Substitutions in a nanobody designed against a TetR family regulator

The target was a TetR family transcriptional regulator from Actinomycetes, possibly a single domain of it, with the sequence: MTATPPRRHDPDRRDRLVDVTVDVIAEHGLAGLTARRIATAADVPLGSVTYHFAGLDDLVRAAFTRHAERMAEVFRAHFAGVTDRASMLDAATDFVLQGHGASNREWAIAYELYLAAMRDPALRQITEAWMRSSRDTLQRVLEPELARALDGVMEGLTMHATLTTAPPTREETRTVLARVLDVQP

The starting binder was a nanobody (VHH) of 122 residues: QVQLQESGGGLVQPGGSLTLSCAASGYTFNGDIMGWFRQAPGKENEGVAAIVTDDGSATYADSVKGRFTISRDNAKDTVYLRMNSLKPEDTAIYYCASYDEEDPVLDMTIYWGQGTQVTVSS

Here is the predicted structure of the unmutated complex.
Amino acid sequence: MTATPPRRHDPDRRDRLVDVTVDVIAEHGLAGLTARRIATAADVPLGSVTYHFAGLDDLVRAAFTRHAERMAEVFRAHFAGVTDRASMLDAATDFVLQGHGASNREWAIAYELYLAAMRDPALRQITEAWMRSSRDTLQRVLEPELARALDGVMEGLTMHATLTTAPPTREETRTVLARVLDVQP
Amino acid sequence: QVQLQESGGGLVQPGGSLTLSCAASGYTFNGDIMGWFRQAPGKENEGVAAIVTDDGSATYADSVKGRFTISRDNAKDTVYLRMNSLKPEDTAIYYCASYDEEDPVLDMTIYWGQGTQVTVSS
């Protein structure tokens, strides 16, 4: 902060480092997030990574915040057209199915955040904001208790599907969600 | 077990030179980064220079480029900061630091020296 860097270059530098950190977490996990990998991915000298941040935990917090906000935006957009329980069933089923697969980058990053947030209250604020956002989205159509139930079941189904080599079919997924919503599959 | 000891600080006139030393005890691993940070009165800590211990590559803050040189002597487990063309704004406590660039960011341990005072005044 005592240096006087060129003003026209500074706003983009932090933003790029945050995006790079998200990418490194996606590829290597939080356990593989190292100064060397950040520097390589950002195409900056290795020693400069710590120079640009008062603490690398700030960078991690910014990366998780950005990712959670992006996921919340995708969630809101996906459910924007839902008007009743039948269209909710369709949308929820589609949402769970698009989260399937061993290469689901977005959920892998989210699970890294979940584990970190269990031990770090500052990161927990991020997960709490995300949970509030997803429930608020569903509550446009559903009563609060049902929105909470559906949110939890969708997440559980998605998590199970990322952990198996034989994910459930669309029909199996739809059947579970229909029971939560008390509607016909 | 890594311990760092700085030396070489002192009082110097503007335009003068100093060389700081940082002696490491306890074996440092290949791939570690050693660097110099400084804190001026009333200011935040800032990075000055860093060197990758296994290949000798160095990085510098813009404020010191062309004036400061970081180097490593593997035989002595010592890192040096040669400071030329010193200015009053270089006045600070200088700290040596070491960390492993392969440590996970959230579990990284940074080892710090005790600091050595550099004062540049006429």

Residues are numbered sequentially along each chain, without an antibody numbering scheme. The site lay near the target's N-terminus and was largely helical. It included nonpolar residues such as Leu30, Leu33, Leu46, Leu56 and Val60, the positively charged Arg36, and a stretch of small residues around Gly47 and Ser48. The starting nanobody approached it mainly through CDR3, with further contacts from CDR1 and CDR2. All structures and binding outcomes described here were computed, and none was measured. Each mutant was made from the best design so far, called the current lead, and compared with it.

With E102F, in CDR3, predicted affinity fell. The binder's Glu102 had rested against the target's Arg36 and formed a salt bridge with it, whereas the mutant could not be placed on the target with confidence. Phenylalanine can stack against arginine but cannot pair with its charge, so the missing carboxylate was a plausible cause.

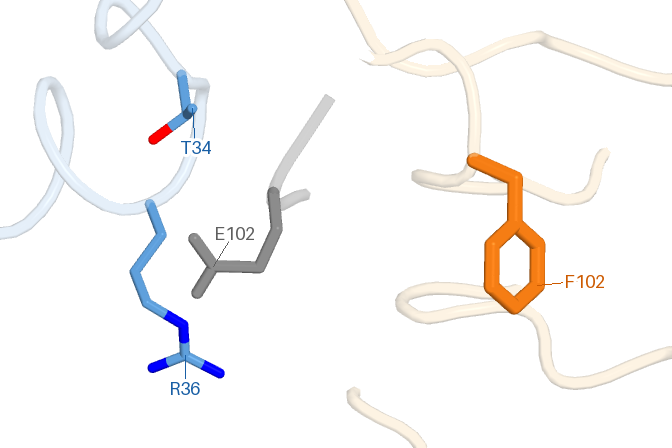
E102F, overlaid on the earlier design's pose beside target Thr34 and Arg36, with the old side chain gray, the new one orange and target residues blue, as in all the close-ups. These views use one predicted model apiece and draw its polar contacts as dashes; the text follows the consensus of the predictions, so the two can differ.

P104Y, also in CDR3, was predicted to be harmful. The binder's Pro104 had lain against the target's Ala31, and with tyrosine no reliable binding arrangement emerged. The substitution both freed a constrained backbone and added a large ring, and either change might have unsettled the loop.

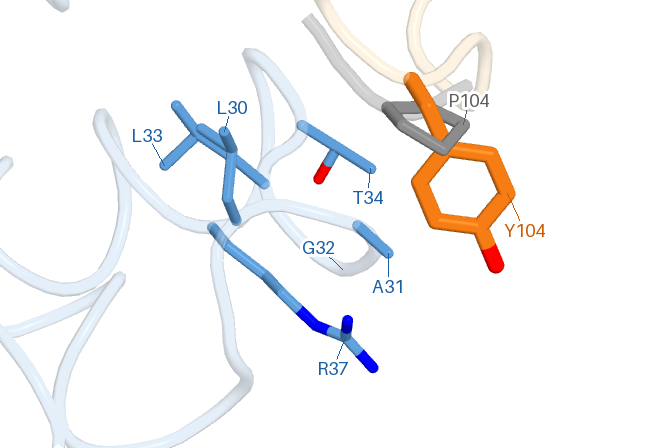
P104Y with target residues Leu30 to Thr34 and Arg37.

The L106G mutant came out behind in the prediction. Leu106 of CDR3 had packed against Leu30, Asp57 and Val60 of the target, while the mutant's position was uncertain. Glycine has no side chain to cover this mostly nonpolar patch and makes a loop more flexible, both of which probably counted against it.

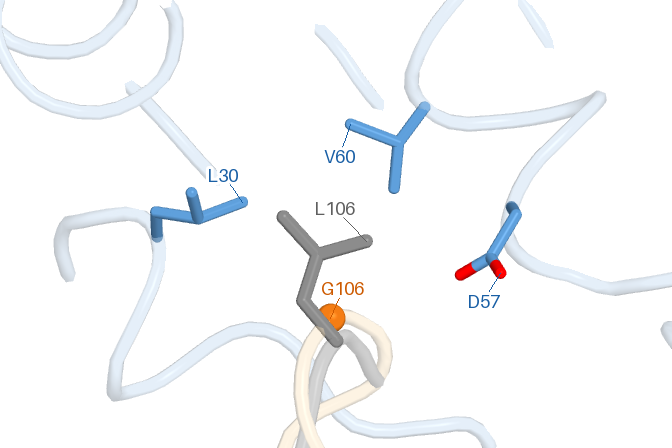
L106G with target Leu30, Asp57 and Val60.

P104A and V105E, made together, gave lower predicted affinity. Beside the Pro104 contact with Ala31, the binder's Val105 had formed a backbone-to-backbone hydrogen bond with target Leu33 and packed against Leu33, Thr34 and Leu56. The double mutant yielded no dependable model of the complex. A charge among leucines would be costly, but the loss of proline could also have contributed. The starting design remained the current lead.

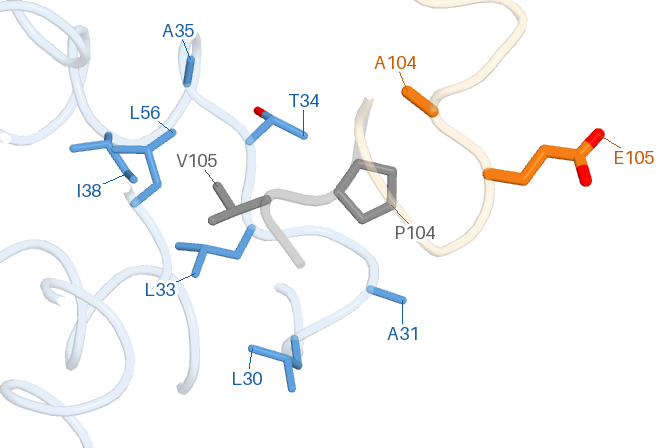
P104A and V105E, overlaid on the earlier design's pose among target residues including Ala31, Leu33, Thr34 and Leu56.

With S57E, in CDR2, predicted affinity rose. The binder's Ser57 had made no consistent contact with the target, whereas Glu57 reached the target's Pro45. No salt bridge appeared, so the gain may have come from the longer side chain laying its methylene groups against the proline ring. This mutant became the current lead.

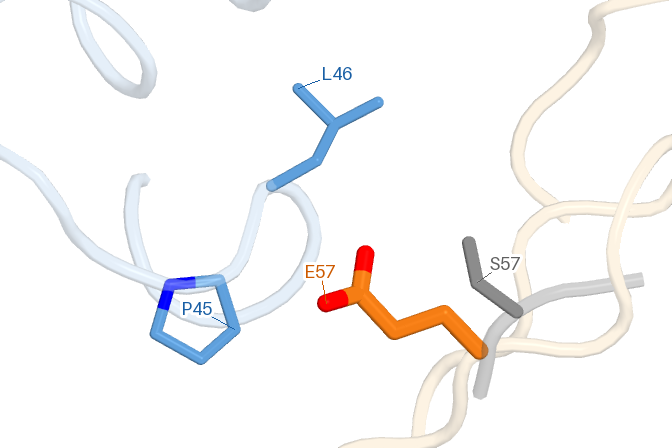
S57E with target Pro45 and Leu46.

The combination of I33V in CDR1 and E102D in CDR3 was superior by the score. The binder's Val33 packed against target Leu46 as isoleucine had, and Asp102 kept both the packing and the salt bridge with Arg36. Each substitution shortened a side chain by one carbon while preserving its chemistry. The unchanged contacts did not explain the gain, nor could it be assigned to either substitution alone. Both were carried forward with Glu57.

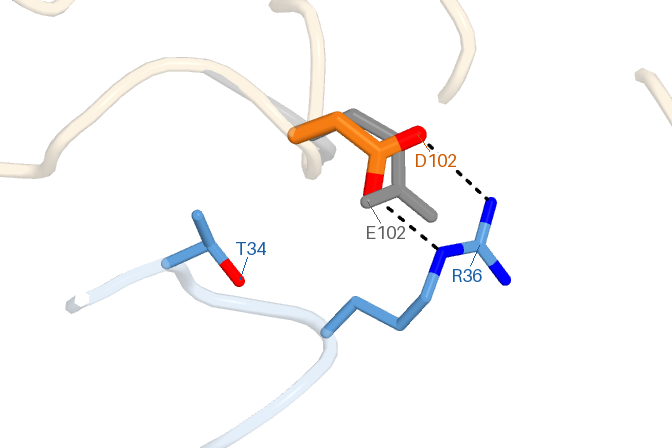
E102D with target Thr34 and Arg36.

T59I, in CDR2, lowered predicted affinity. The binder's Thr59 had sat against Gly47 and Ser48 of the target, and isoleucine touched the same residues. The contacts thus offered no clear reason, although a larger side chain may have fitted less comfortably so close to the target's backbone.

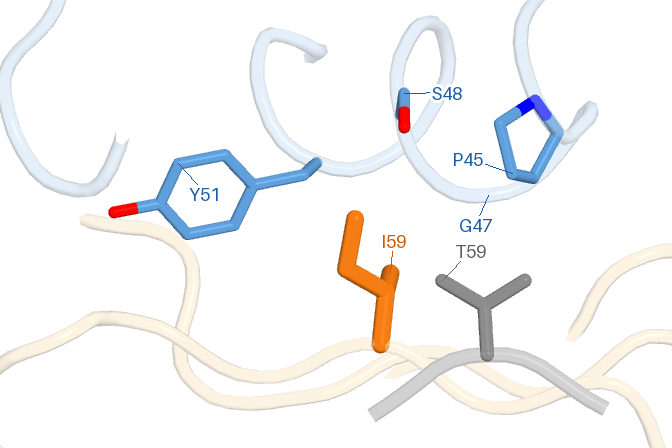
T59I with target Pro45, Gly47, Ser48 and Tyr51.

V33F together with D103N came out far behind in the prediction. In the current lead, Val33 packed against target Leu46, while Asp103 of CDR3 only grazed Leu33 and Thr34. The mutant had no well-defined placement. Crowding of Leu46 by the phenyl ring was one possible cause, but removing the charge at position 103 might have altered CDR3 despite that residue's marginal contact.

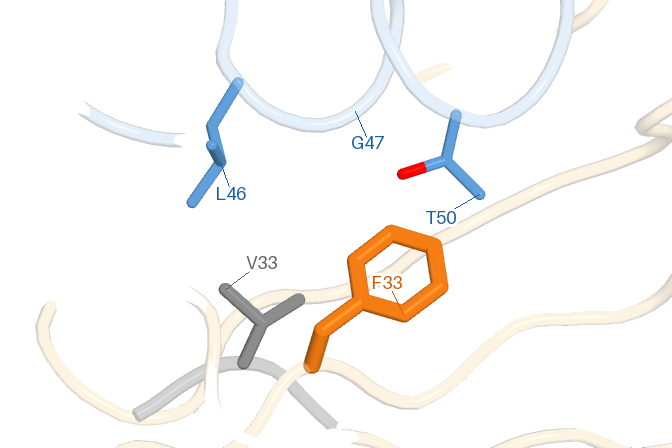
V33F with target Leu46, Gly47 and Thr50.

Predicted affinity was also much lower when V33P was combined with D102L. The contact of Val33 with Leu46 and the salt bridge of Asp102 with Arg36 gave way to a complex that could not be modelled reliably. Proline may have distorted the end of CDR1, and leucine, though close to aspartate in shape, offered arginine no charge. Their separate effects were unresolved.

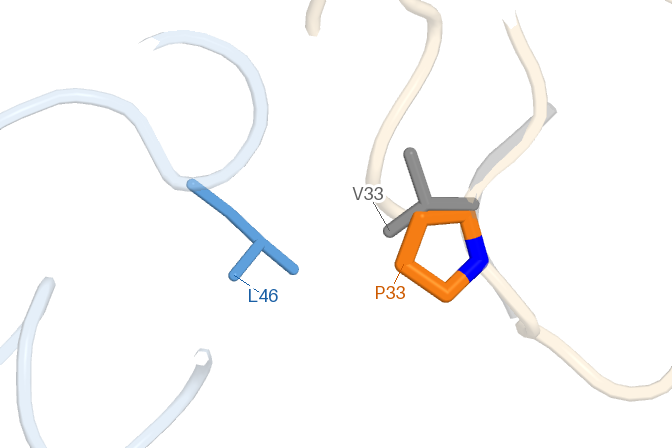
V33P, overlaid on the earlier design's pose beside target Leu46.

The CDR3 pair E101D and D107N was inferior by the score. The binder's Glu101 had made backbone-to-backbone hydrogen bonds with target Ala35 and Arg36, packed against Arg36 and Leu46, and formed a salt bridge with Arg36. Asp101 retained all of this except the bond to Ala35. Position 107 had no lasting target contact with either side chain. The lost hydrogen bond suggested a poorer backbone fit, although an indirect effect of D107N could not be excluded.

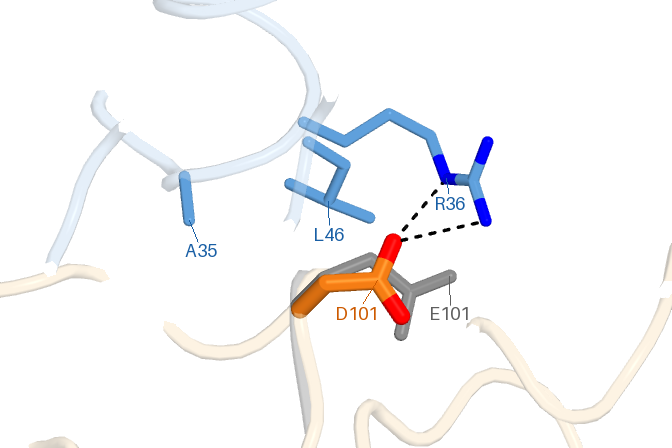
E101D with target Ala35, Arg36 and Leu46.

D102Y on its own was predicted to be very harmful. It removed the carboxylate paired with the target's Arg36, and the binder no longer had a convincing position on the target. Together with the phenylalanine and leucine mutants, this suggested that position 102 needed a negative charge, for which an aromatic ring and a hydroxyl were no replacement.

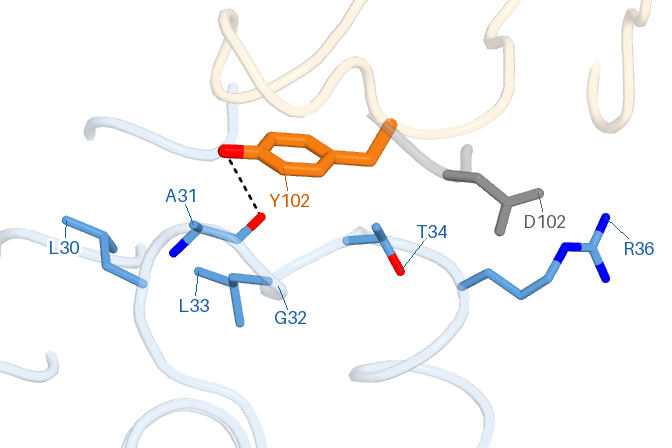
D102Y with target Arg36 and residues Leu30 to Thr34.

T59V was predicted to be harmless, leaving affinity about the same. Valine kept threonine's contacts with target Gly47 and Ser48 and added Pro45, while the binder's Ala50 came to touch Gly47. These additions brought no evident benefit. Since valine is nearly the size of threonine but lacks its hydroxyl, size seemed to matter more here than polarity. The current lead kept Thr59.

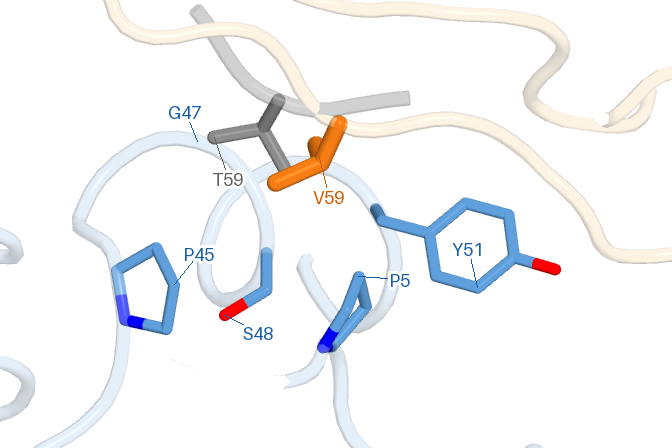
T59V with target residues including Pro45, Gly47, Ser48 and Tyr51.

For T59Y, predicted affinity fell. Tyrosine stayed against the target's Gly47 and reached Pro45, but lost the Ser48 contact that threonine had made. As with isoleucine, the result was consistent with limited room at this position.

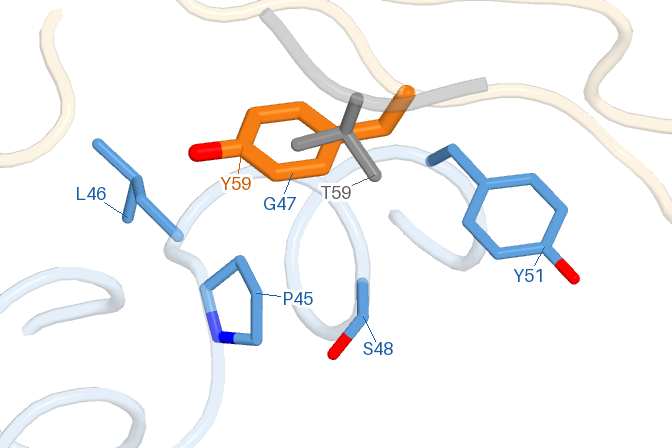
T59Y with target residues Pro45 to Ser48 and Tyr51.

V105S was far inferior by the score. In the current lead, Val105 bonded through its backbone to target Leu33 and nestled among Leu33, Thr34, Leu56 and Val60. With serine, the binding geometry became uncertain. Serine could in principle make the same backbone bond, so the likely loss was the nonpolar bulk that seated the loop, a reading that also fitted the earlier mutant containing V105E.

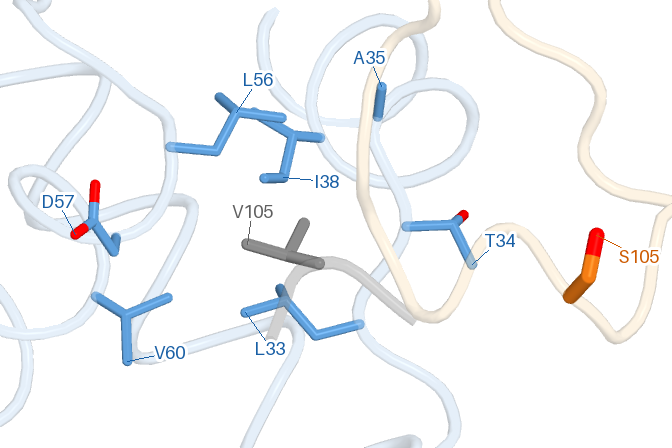
V105S, overlaid on the earlier design's pose among target residues including Leu33, Thr34, Leu56 and Val60.

The E101P mutant came out ahead in the prediction. Proline gave up the salt bridge that Glu101 had made with target Arg36, yet kept the backbone hydrogen bonds with Ala35 and Arg36 and the packing against Arg36 and Leu46. Its ring may have held the loop in a shape suited to those bonds, while the binder's Asp102 still supplied a counter-charge. The aspartate mutant had kept the salt bridge, lost a backbone bond and fared worse, so backbone geometry appeared more important than charge at position 101. The substitution was retained.

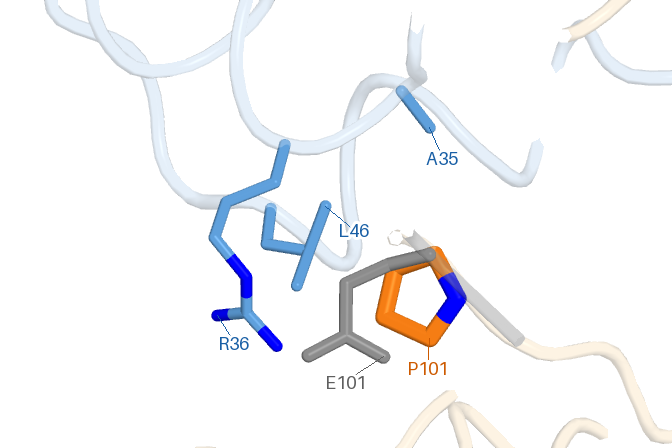
E101P with target Ala35, Arg36 and Leu46.

The best design overall carried I33V, S57E, E101P and E102D, and its predicted affinity was far higher than that of the starting nanobody. Its sequence was: QVQLQESGGGLVQPGGSLTLSCAASGYTFNGDVMGWFRQAPGKENEGVAAIVTDDGEATYADSVKGRFTISRDNAKDTVYLRMNSLKPEDTAIYYCASYDPDDPVLDMTIYWGQGTQVTVSS

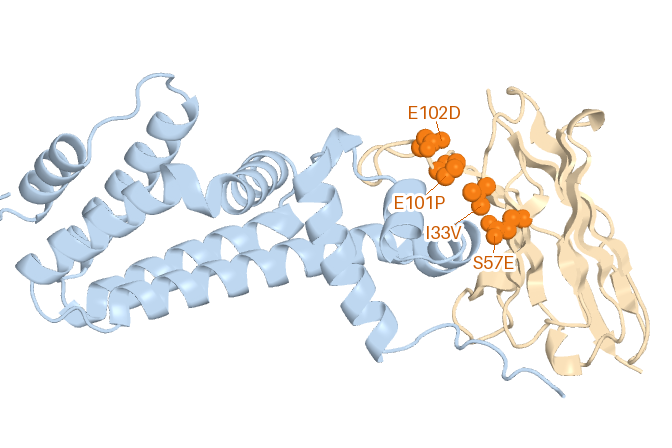
The whole final complex, with the target pale blue, the binder pale orange and side chains that differ from the start as orange spheres.

The final interface was modelled with moderate confidence. In it, the binder's Thr59 lay against target Gly47 and Tyr51, with a hydrogen bond to Tyr51 that involved backbone atoms. Tyr99 packed against target Ala35 and Thr50, and Met108 and Ile110 against Phe53, though none of these binder positions was varied. The contact between Glu57 and Pro45 did not recur in this model, which left the reason for that substitution's benefit in doubt.

Taken together, the predictions favored a binder that gripped this target through CDR3. That meant proline at 101, keeping the backbone bonded to Ala35 and Arg36, an acidic residue at 102 to pair with Arg36, and proline at 104 against Ala31. It also meant nonpolar side chains at 105 and 106, with valine beside Leu33 and Leu56 and leucine over Leu30 and Val60. Outside CDR3, the predictions favored a modest aliphatic residue at 33 against Leu46, glutamate over serine at 57, and threonine or valine at 59 near Gly47. They argued against uncharged replacements at 102, tyrosine at 104, polar residues at 105, glycine at 106 and larger side chains at 59. Phenylalanine or proline at 33 and aspartate at 101 were also disfavored, though less certainly, because each was tried only alongside another substitution.